# Designing a nanobody against a cyanobacterial PIN domain protein

The target is a PIN domain-containing protein from Cyanophyceae, possibly one domain of it: MYILDTDHVSLLLEDQPRVKAKTAERARDLAITIVTVQELFNGWIGRLNDPAEANRQVILYTKLSTVVRYVKKTVVLDFDEFADRQFRQMLTTYPQLRKNRLQKDMRIASIALALDATVVTRNYRDFSQVPNLRFEDWSVEDNF

The starting nanobody, numbered sequentially along its chain: EVQLVESGGGLVQAGGSLRLSCVASGISLGNGPLAWYRQPPGNERDWVATIYGGETYYADSVKGRFTVSRDNAKNTLYLQMNSLEPEDTATYYCWDNRRSIWGQGTLVTVSS

Computed backbone of the complex, before any changes:
């Protein structure tokens, strides 16, 4: 199972060629988390509420509609009691992961560890810090 | 056969330096994410450093003292460790993230 992070979902919805090809290749084994859904909606709602964007409402609502269509056709993994237990145990064992800026990524990582899944991300700095977590970057070419 | 083999560990006095090597065989390390972890006696493995492409990342406890690097011609990952402290005493492991493989480890002991 492959879990796309928020950045990779944004790349996919922008038709980035490598991400689009990789998601098509792995289509039967893709998911996103509810944390990514939260981040995507927060991003577009924030822009819709920004007075500086007042003359771009049709474009912004079109982008929001695109997110809604994607979420409706995609497996969305919950942050349930099992994921929360993994998350709390991880923060107890590795106190350096308690930083506020890491909390969304650590919730994604906890879901991925619980399911023995691979996180698809460009955020190597944060996900590198989680022992035994697999991650890939579908925006770059493999060197094999 | 695919394996990672660490070397360069040993006993060193505080303030000293060591260079660890991790040689891959049966695979090319390439530009994929590679990491160093360490396991202090009686504790869990802690992340030390990551190299991915041309970017490097470090745990706060080693930043400024340790340098991770890669030599693709030698298929080798390095960890240069300077200003060593007794708290750096651990078994050091290299990790190939893409293939989910660990090396066997090399012991570093820092005496005061």
């Amino acid at each position: 199972m492959y879990i796309l992070d928020t950045d990779h979902v944004s790349l996919l919805l922008e038709d980035q060629p490598r991400v689009k090809a990789k998601t098509a290749e792995r289509a039967r084994d893709l998911a996103i988390t509810i944390v990514t859904v939260q981040e995507l909606f927060n991003g577009w709602i924030g822009r819709l509420n920004d007075p500086a964007e007042a003359n771009r409402q049709v474009i912004l609502y079109t982008k929001l509609s695109t997110v809604v269509r994607y979420v409706k056709k995609t497996v969305v993994l919950d942050f349930d009691e099992f994921a929360d237990r993994q998350f709390r145990q991880m923060l107890t064992t590795y106190p350096q992961l308690r930083k506020n800026r890491l909390q969304k990524d650590m919730r994604i990582a906890s879901i991925a560890l619980a399911l023995d899944a691979t996180v698809v991300t460009r955020n190597y700095r944060d996900f590198s810090q989680v022992p035994n977590l697999r991650f890939e970057d579908w925006s770059v070419e493999d060197n094999f | 056969e695919v394996q990672l083999v660490e070397s360069g560990g040993g006993l060193v006095q505080a303030g000293g330096s060591l260079r660890l090597s991790c040689v891959a065989s049966g695979i090319s390390l390439g530009n994929g994410p590679l990491a160093w972890y360490r396991q202090p006696p009686g504790n869990e493995r802690d992340w030390v450093a990551t190299i991915y492409g041309g970017e490097t990342y470090y745990a706060d406890s080693v930043k400024g003292r340790f340098t991770v690097s890669r030599d693709n011609a030698k298929n080798t990952l390095y960890l240069q460790m300077n200003s060593l402290e007794p708290e750096d005493t651990a078994t050091y492991y290299c990790w190939d993230n893409r293939r989910s493989i660990w090396g066997q480890g090399t012991l570093v002991t820092v005496s005061s």

All structures and effects described here are a model's predictions and have not been verified by experiment.

## CDR3 and CDR2

The first variant puts N97W and R98Y into CDR3, and predicted affinity decreases. Neither it nor the starting design settles into a reliable binding mode, so contacts cannot explain the difference. The starting design remains the template.

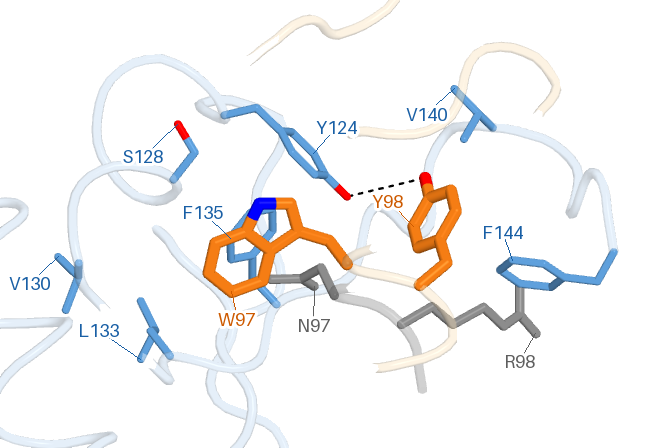
N97W and R98Y, with old side chains in gray, new ones in orange and target residues, including Leu133 and Phe135, in blue. In every panel, a dashed line is a polar contact in that particular model; the discussion ignores those that don't recur across predictions.

With Y57F in CDR2 and R99N in CDR3, predicted affinity increases greatly. A defined complex appears, with the binder's Phe57 against the target's Tyr124 and Arg125, while Asn99 has no lasting contact. Dropping a hydroxyl may suit a ring lying against an aromatic residue and arginine's long stem, but removing Arg99 could matter too. This variant becomes the template.

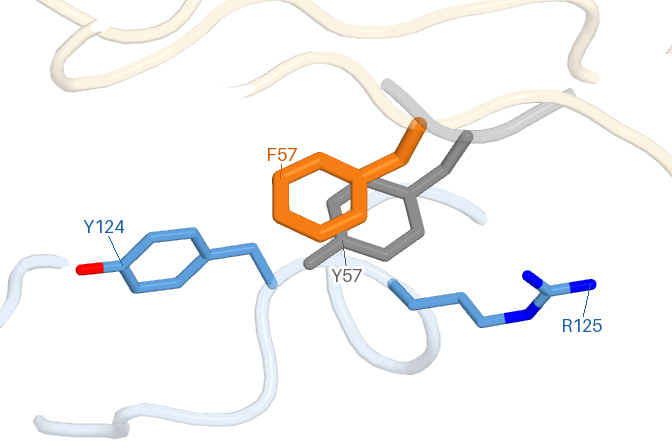
Y57F with target Tyr124 and Arg125.

## The target's C-terminal tail and the loops around it

N31S in CDR1 is predicted to improve binding. Asn31 only grazes the target's Asn143, whereas Ser31 rests against it, and framework Asp46 gains a hydrogen bond to target Gln96. That distant gain suggests the whole nanobody seats a little differently. Ser31 joins the template.

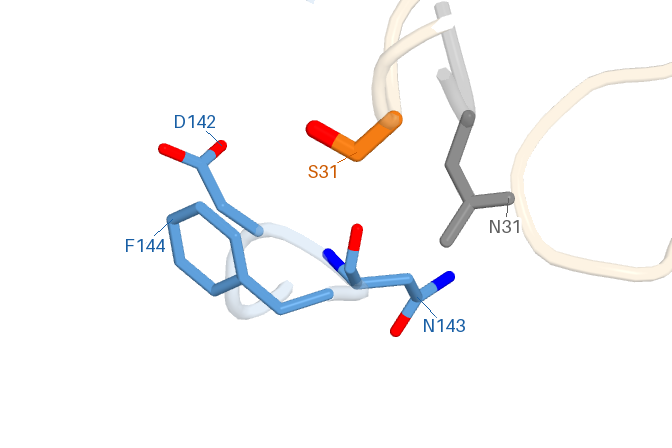
N31S with target Asp142, Asn143 and Phe144.

Combining S31Q, G54D and S100N is predicted to be strongly deleterious. Gln31 still meets target Asn143, and position 54 has no stable contact before or after. In CDR3, Ser100's hydrogen bond to target Arg134 gives way to simple packing by Asn100, and the Asp46 bond to Gln96 disappears. Binder Trp95 and Arg98 gain contacts with target Leu133 and Phe144, respectively, but these apparently do not compensate. The template stays.

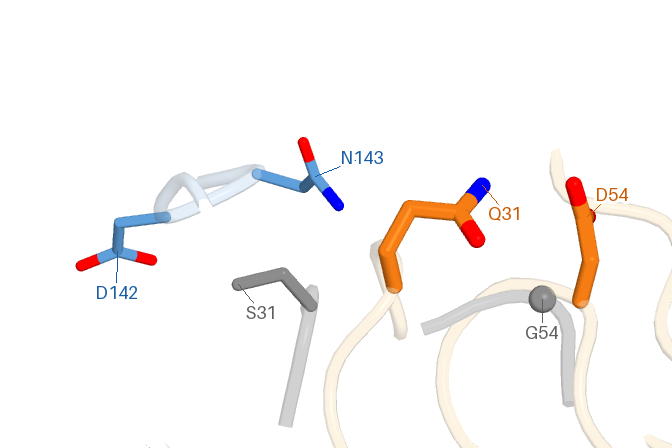
S31Q and G54D with target Asp142 and Asn143.

Y58W in CDR2 is predicted to be neutral. Tyr58 hardly reaches the target's Arg125, while Trp58 hydrogen-bonds to it through its own backbone, and framework Trp102 picks up target Asn132. A backbone bond needs no particular side chain, which may be why the larger ring adds little. Tyr58 is kept.

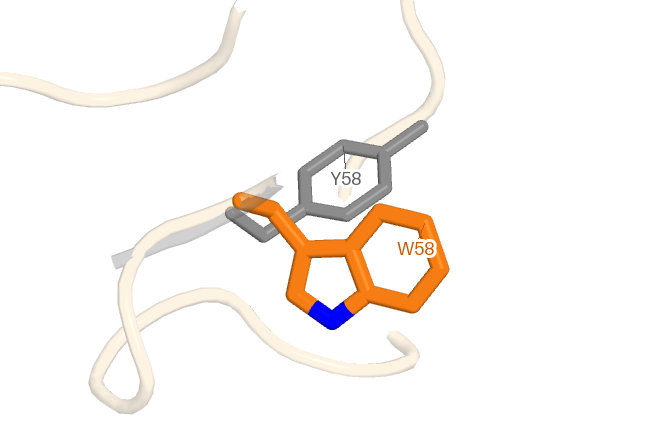
Y58W, with no target residue near enough to be drawn.

Pairing S31Q with S100N is predicted to impair binding. Gln31 reaches target Asp142 as well as Asn143, and Trp95 gains Leu133. However, Asn100 only brushes Arg134, where Ser100 forms a hydrogen bond, and the Asp46 bond to Gln96 is again lost. The pair is set aside.

The drop is smaller than with G54D included, so Asp54 appears to carry its own cost. It may restrict a turn that needs glycine, or add unwelcome negative charge.

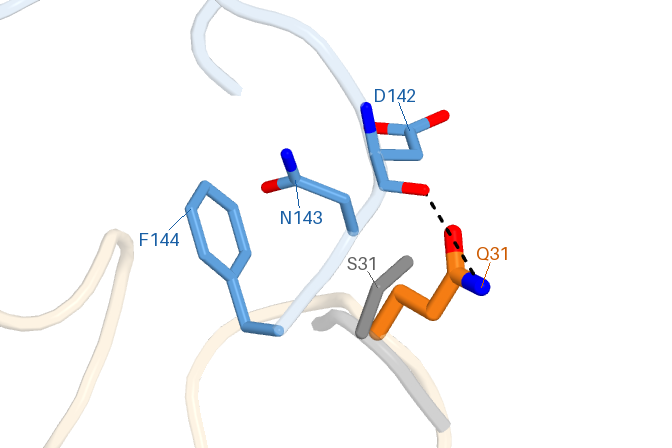
S31Q with target Asp142, Asn143 and Phe144.

## CDR2 and the target surface from Tyr124 to Asp137

Predicted affinity decreases sharply with T50Y and Y52W. In the template, Thr50 hydrogen-bonds to target Ser128, while Tyr52 lies against Tyr124, Phe135 and Asp137 and bonds to the Asp137 backbone. The variant has no dependable docking arrangement. Enlarging both residues may crowd a close-fitting patch, though neither can be blamed individually. Both mutations are discarded.

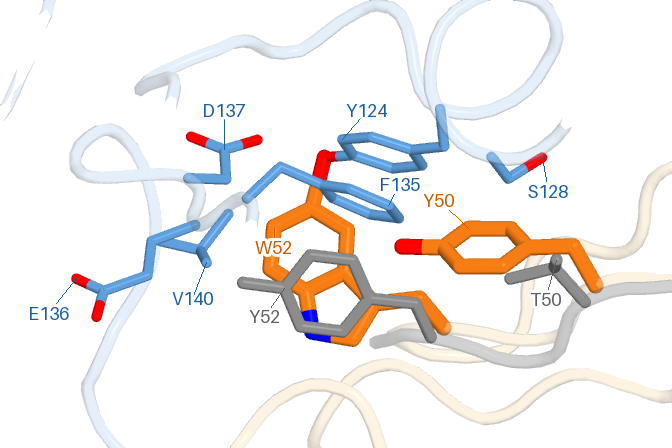
T50Y and Y52W with target Tyr124, Ser128, Phe135 and Asp137.

Y52K, G54E and Y58W together are predicted to impair binding severely, and the model can no longer place the nanobody reliably. Since Y58W alone is tolerated, suspicion falls on the other two. Lysine lacks the ring that Tyr52 sets against target Tyr124 and Phe135, and glutamate, like aspartate earlier, replaces Gly54 with an acid. The template is unchanged.

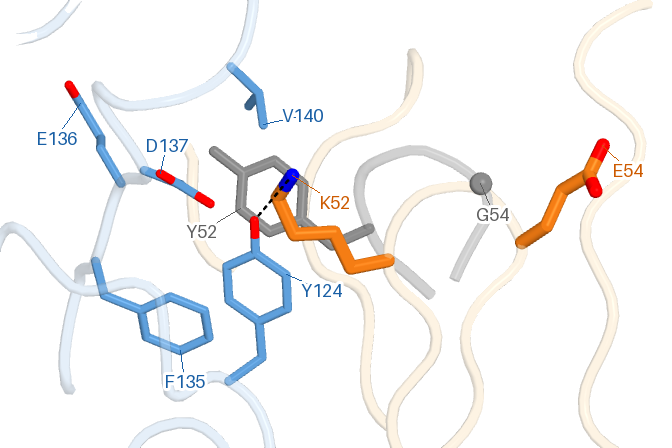
Y52K and G54E with target Tyr124, Phe135, Glu136 and Asp137.

For Y52E, Y58F and N97R, predicted affinity again decreases steeply, leaving no well-defined complex. Glu52 would put negative charge beside target Asp137. The template's Asn97 hydrogen-bonds to the backbone of target Leu133 and Phe135 and packs against Arg134 and Phe135, so a long, positive arginine may fit poorly there. Phe58 looks the mildest change, but the effects cannot be separated. None is kept.

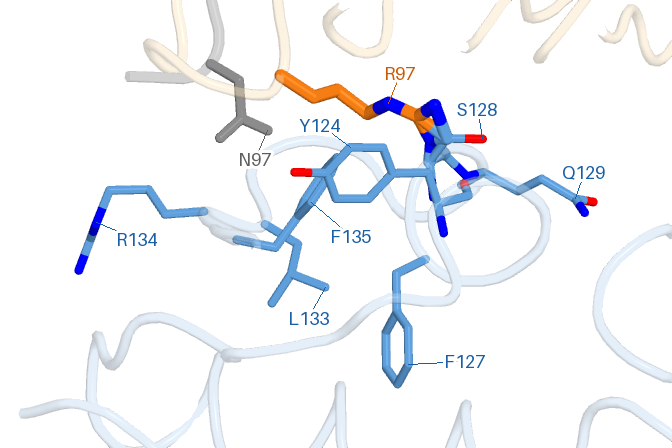
N97R with target Leu133, Arg134 and Phe135.

S31K, Y52F and G54R are predicted to be highly deleterious as a set, with no trustworthy binding mode. Phe52 retains the ring but lacks the hydroxyl that probably bonds to target Asp137. The variant also replaces Ser31, which contacts target Asn143, and removes Gly54, so the hydroxyl's importance remains an inference. The template stands.

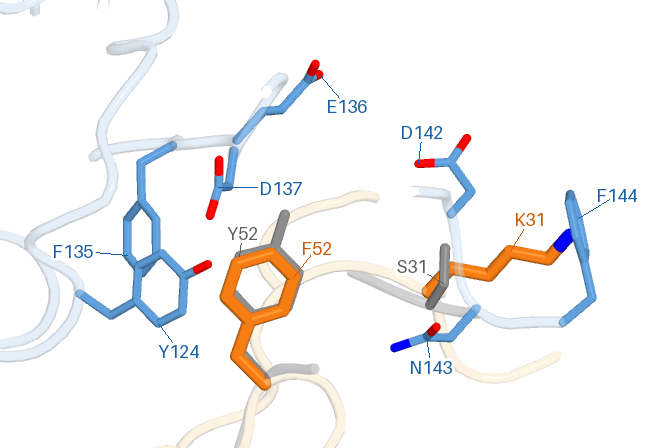
Y52F and S31K, laid onto the earlier design's pose, with target Tyr124, Phe135, Asp137 and Asn143.

## CDR1, CDR2 and the target's acidic end

When S31Q and S100N are combined with E55K, predicted affinity increases. Gln31 now hydrogen-bonds to the backbone of target Asn143 and Phe144 and packs against both. Asn100 rests on Asn132 in place of Ser100's bond to Arg134. Elsewhere, binder Tyr37 bonds to the target's Gln129 backbone, the Tyr58 backbone bonds to Arg125, and Trp95 gains Pro131, while Phe57 loses Arg125.

S31Q and S100N alone are predicted to be deleterious, so E55K makes the difference in this background. Neither Glu55 nor Lys55 touches the target steadily. A plausible explanation is longer-range electrostatics, as the target's end is rich in acids, including Glu136, Asp137 and Asp142. All three mutations enter the template.

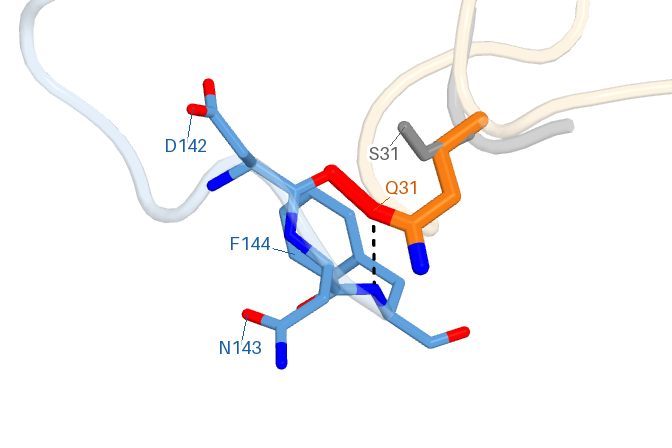
S31Q with target Asp142, Asn143 and Phe144.

Y52W with F57Y is predicted to impair binding greatly, and the complex loses its definition. In the template, both Tyr52 and Phe57 contact target Tyr124, with Tyr52 also covering Phe135 through Asp137. Tryptophan changes the shape and bonding geometry at 52, while Tyr57 restores the starting design's hydroxyl. Either could disturb this aromatic cluster, and neither is adopted.

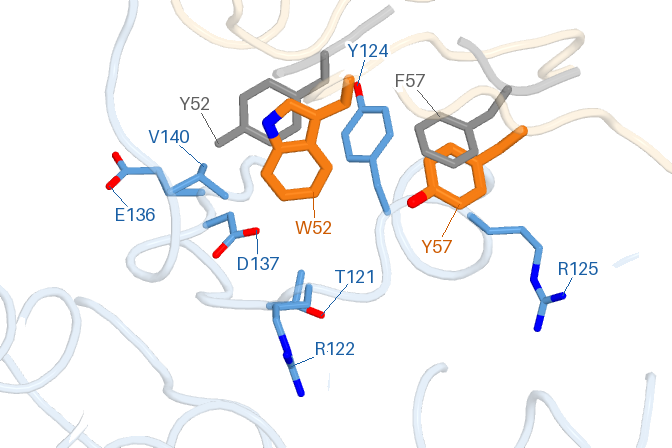
Y52W and F57Y with target Tyr124, Arg125, Glu136 and Asp137.

## Around the target's Arg125, Pro131 and Phe135

Y58D decreases predicted affinity. The backbone hydrogen bond to target Arg125 survives, but aspartate forms no salt bridge with it, and distant Gln31 stops packing on target Phe144. The local contacts do not explain the loss. Since tryptophan is tolerated here, an aromatic side chain may help support CDR2. Tyr58 stays.

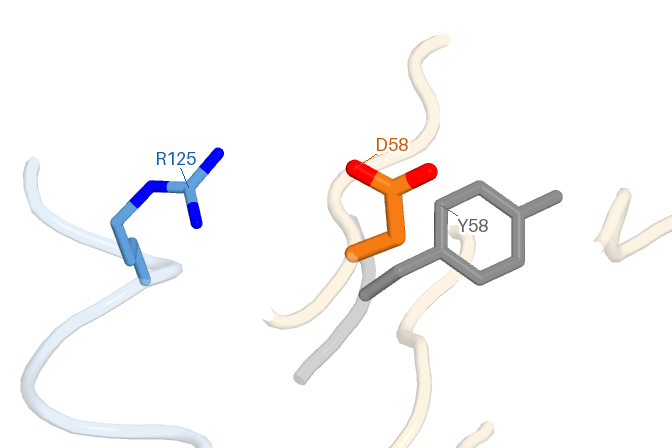
Y58D with target Arg125.

The single mutation W95E, at the base of CDR3, is predicted to be strongly deleterious. Trp95 covers target Pro131, Asn132 and Leu133, and with glutamate no reliable complex forms. The likely reason is that a broad ring suits this largely nonpolar patch, whereas a carboxylate covers less and is costly to bury. The template keeps Trp95.

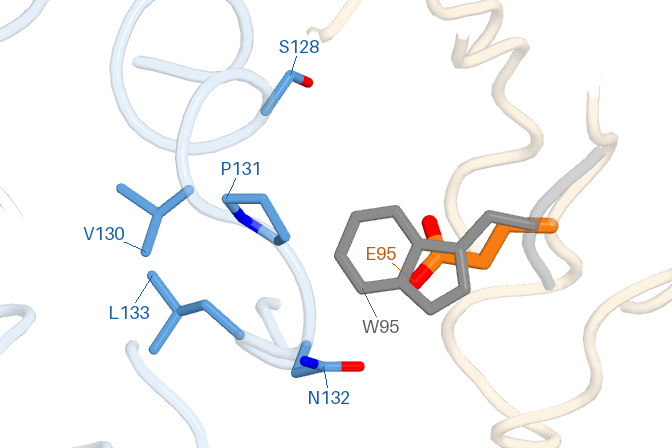
W95E with target Pro131, Asn132 and Leu133.

With Q31I, P33F and T50V, predicted affinity decreases markedly and the binding mode becomes uncertain. Isoleucine cannot reproduce Gln31's side-chain bonding to the target's tail, and valine lacks Thr50's hydroxyl for target Ser128. Phenylalanine is also much bulkier than Pro33, which already touches target Phe135. Any of these could contribute, and the template is retained.

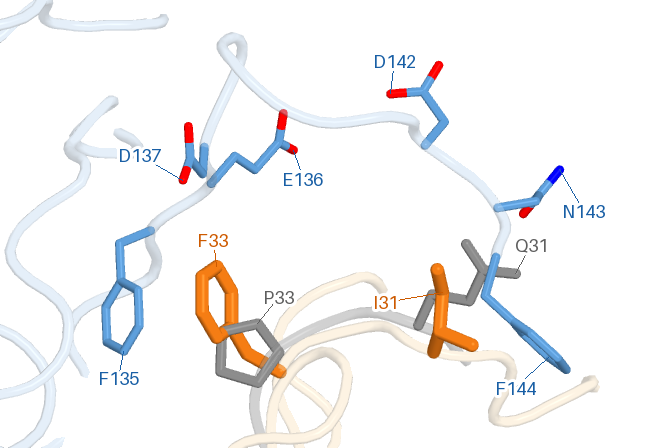
Q31I and P33F with target Phe135, Asn143 and Phe144.

## What this target wants from a binder

The best design carries N31Q, E55K, Y57F, R99N and S100N relative to the start. It has a confidently modelled interface and far higher predicted affinity: EVQLVESGGGLVQAGGSLRLSCVASGISLGQGPLAWYRQPPGNERDWVATIYGGKTFYADSVKGRFTVSRDNAKNTLYLQMNSLEPEDTATYYCWDNRNNIWGQGTLVTVSS

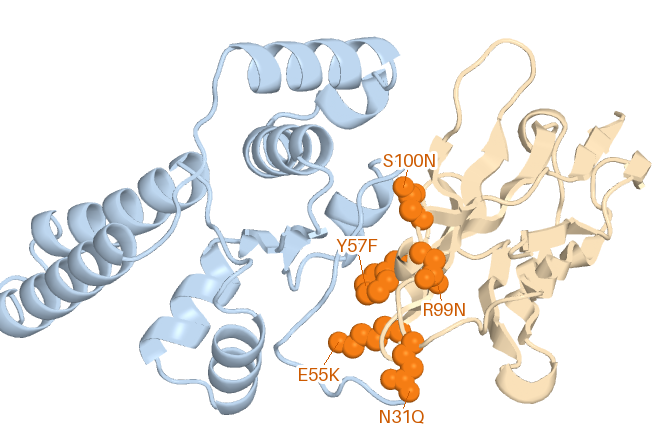
The whole final complex, with the target in pale blue, the binder in pale orange and side chains that differ from the start as orange spheres.

The predictions favor aromatic side chains on two target patches: binder Tyr52 and Phe57 around Tyr124, and Trp95 over Pro131 through Leu133. Trp95 has the most direct support, from a single mutation. Every variant replacing Tyr52 loses its defined binding mode, although each also carries other changes.

Around these rings, the model favors neutral polar groups, several of which reach exposed target backbone. Binder Asn97 bonds to Leu133 and Phe135, Thr50 to Ser128, and Gln31, when accompanied by Lys55 and Asn100, to the tail. Compact Pro33 sits against target Phe135.

The framework also carries the modelled interface, although the positions involved are not mutated here. Binder Tyr37, Trp47 and Trp102 line the target's stretch from Arg125 to Asn132, Asp60 forms a salt bridge with Arg125, Asp46 bonds to Gln96, and Glu44 meets Thr93 and Tyr94.

Finally, the predictions favor Gly54, lysine over glutamate at 55, and tyrosine or tryptophan at 58. They argue against acids at 54, 58 and 95 and, less certainly, against extra bulk at 33, 50, 52 and 97.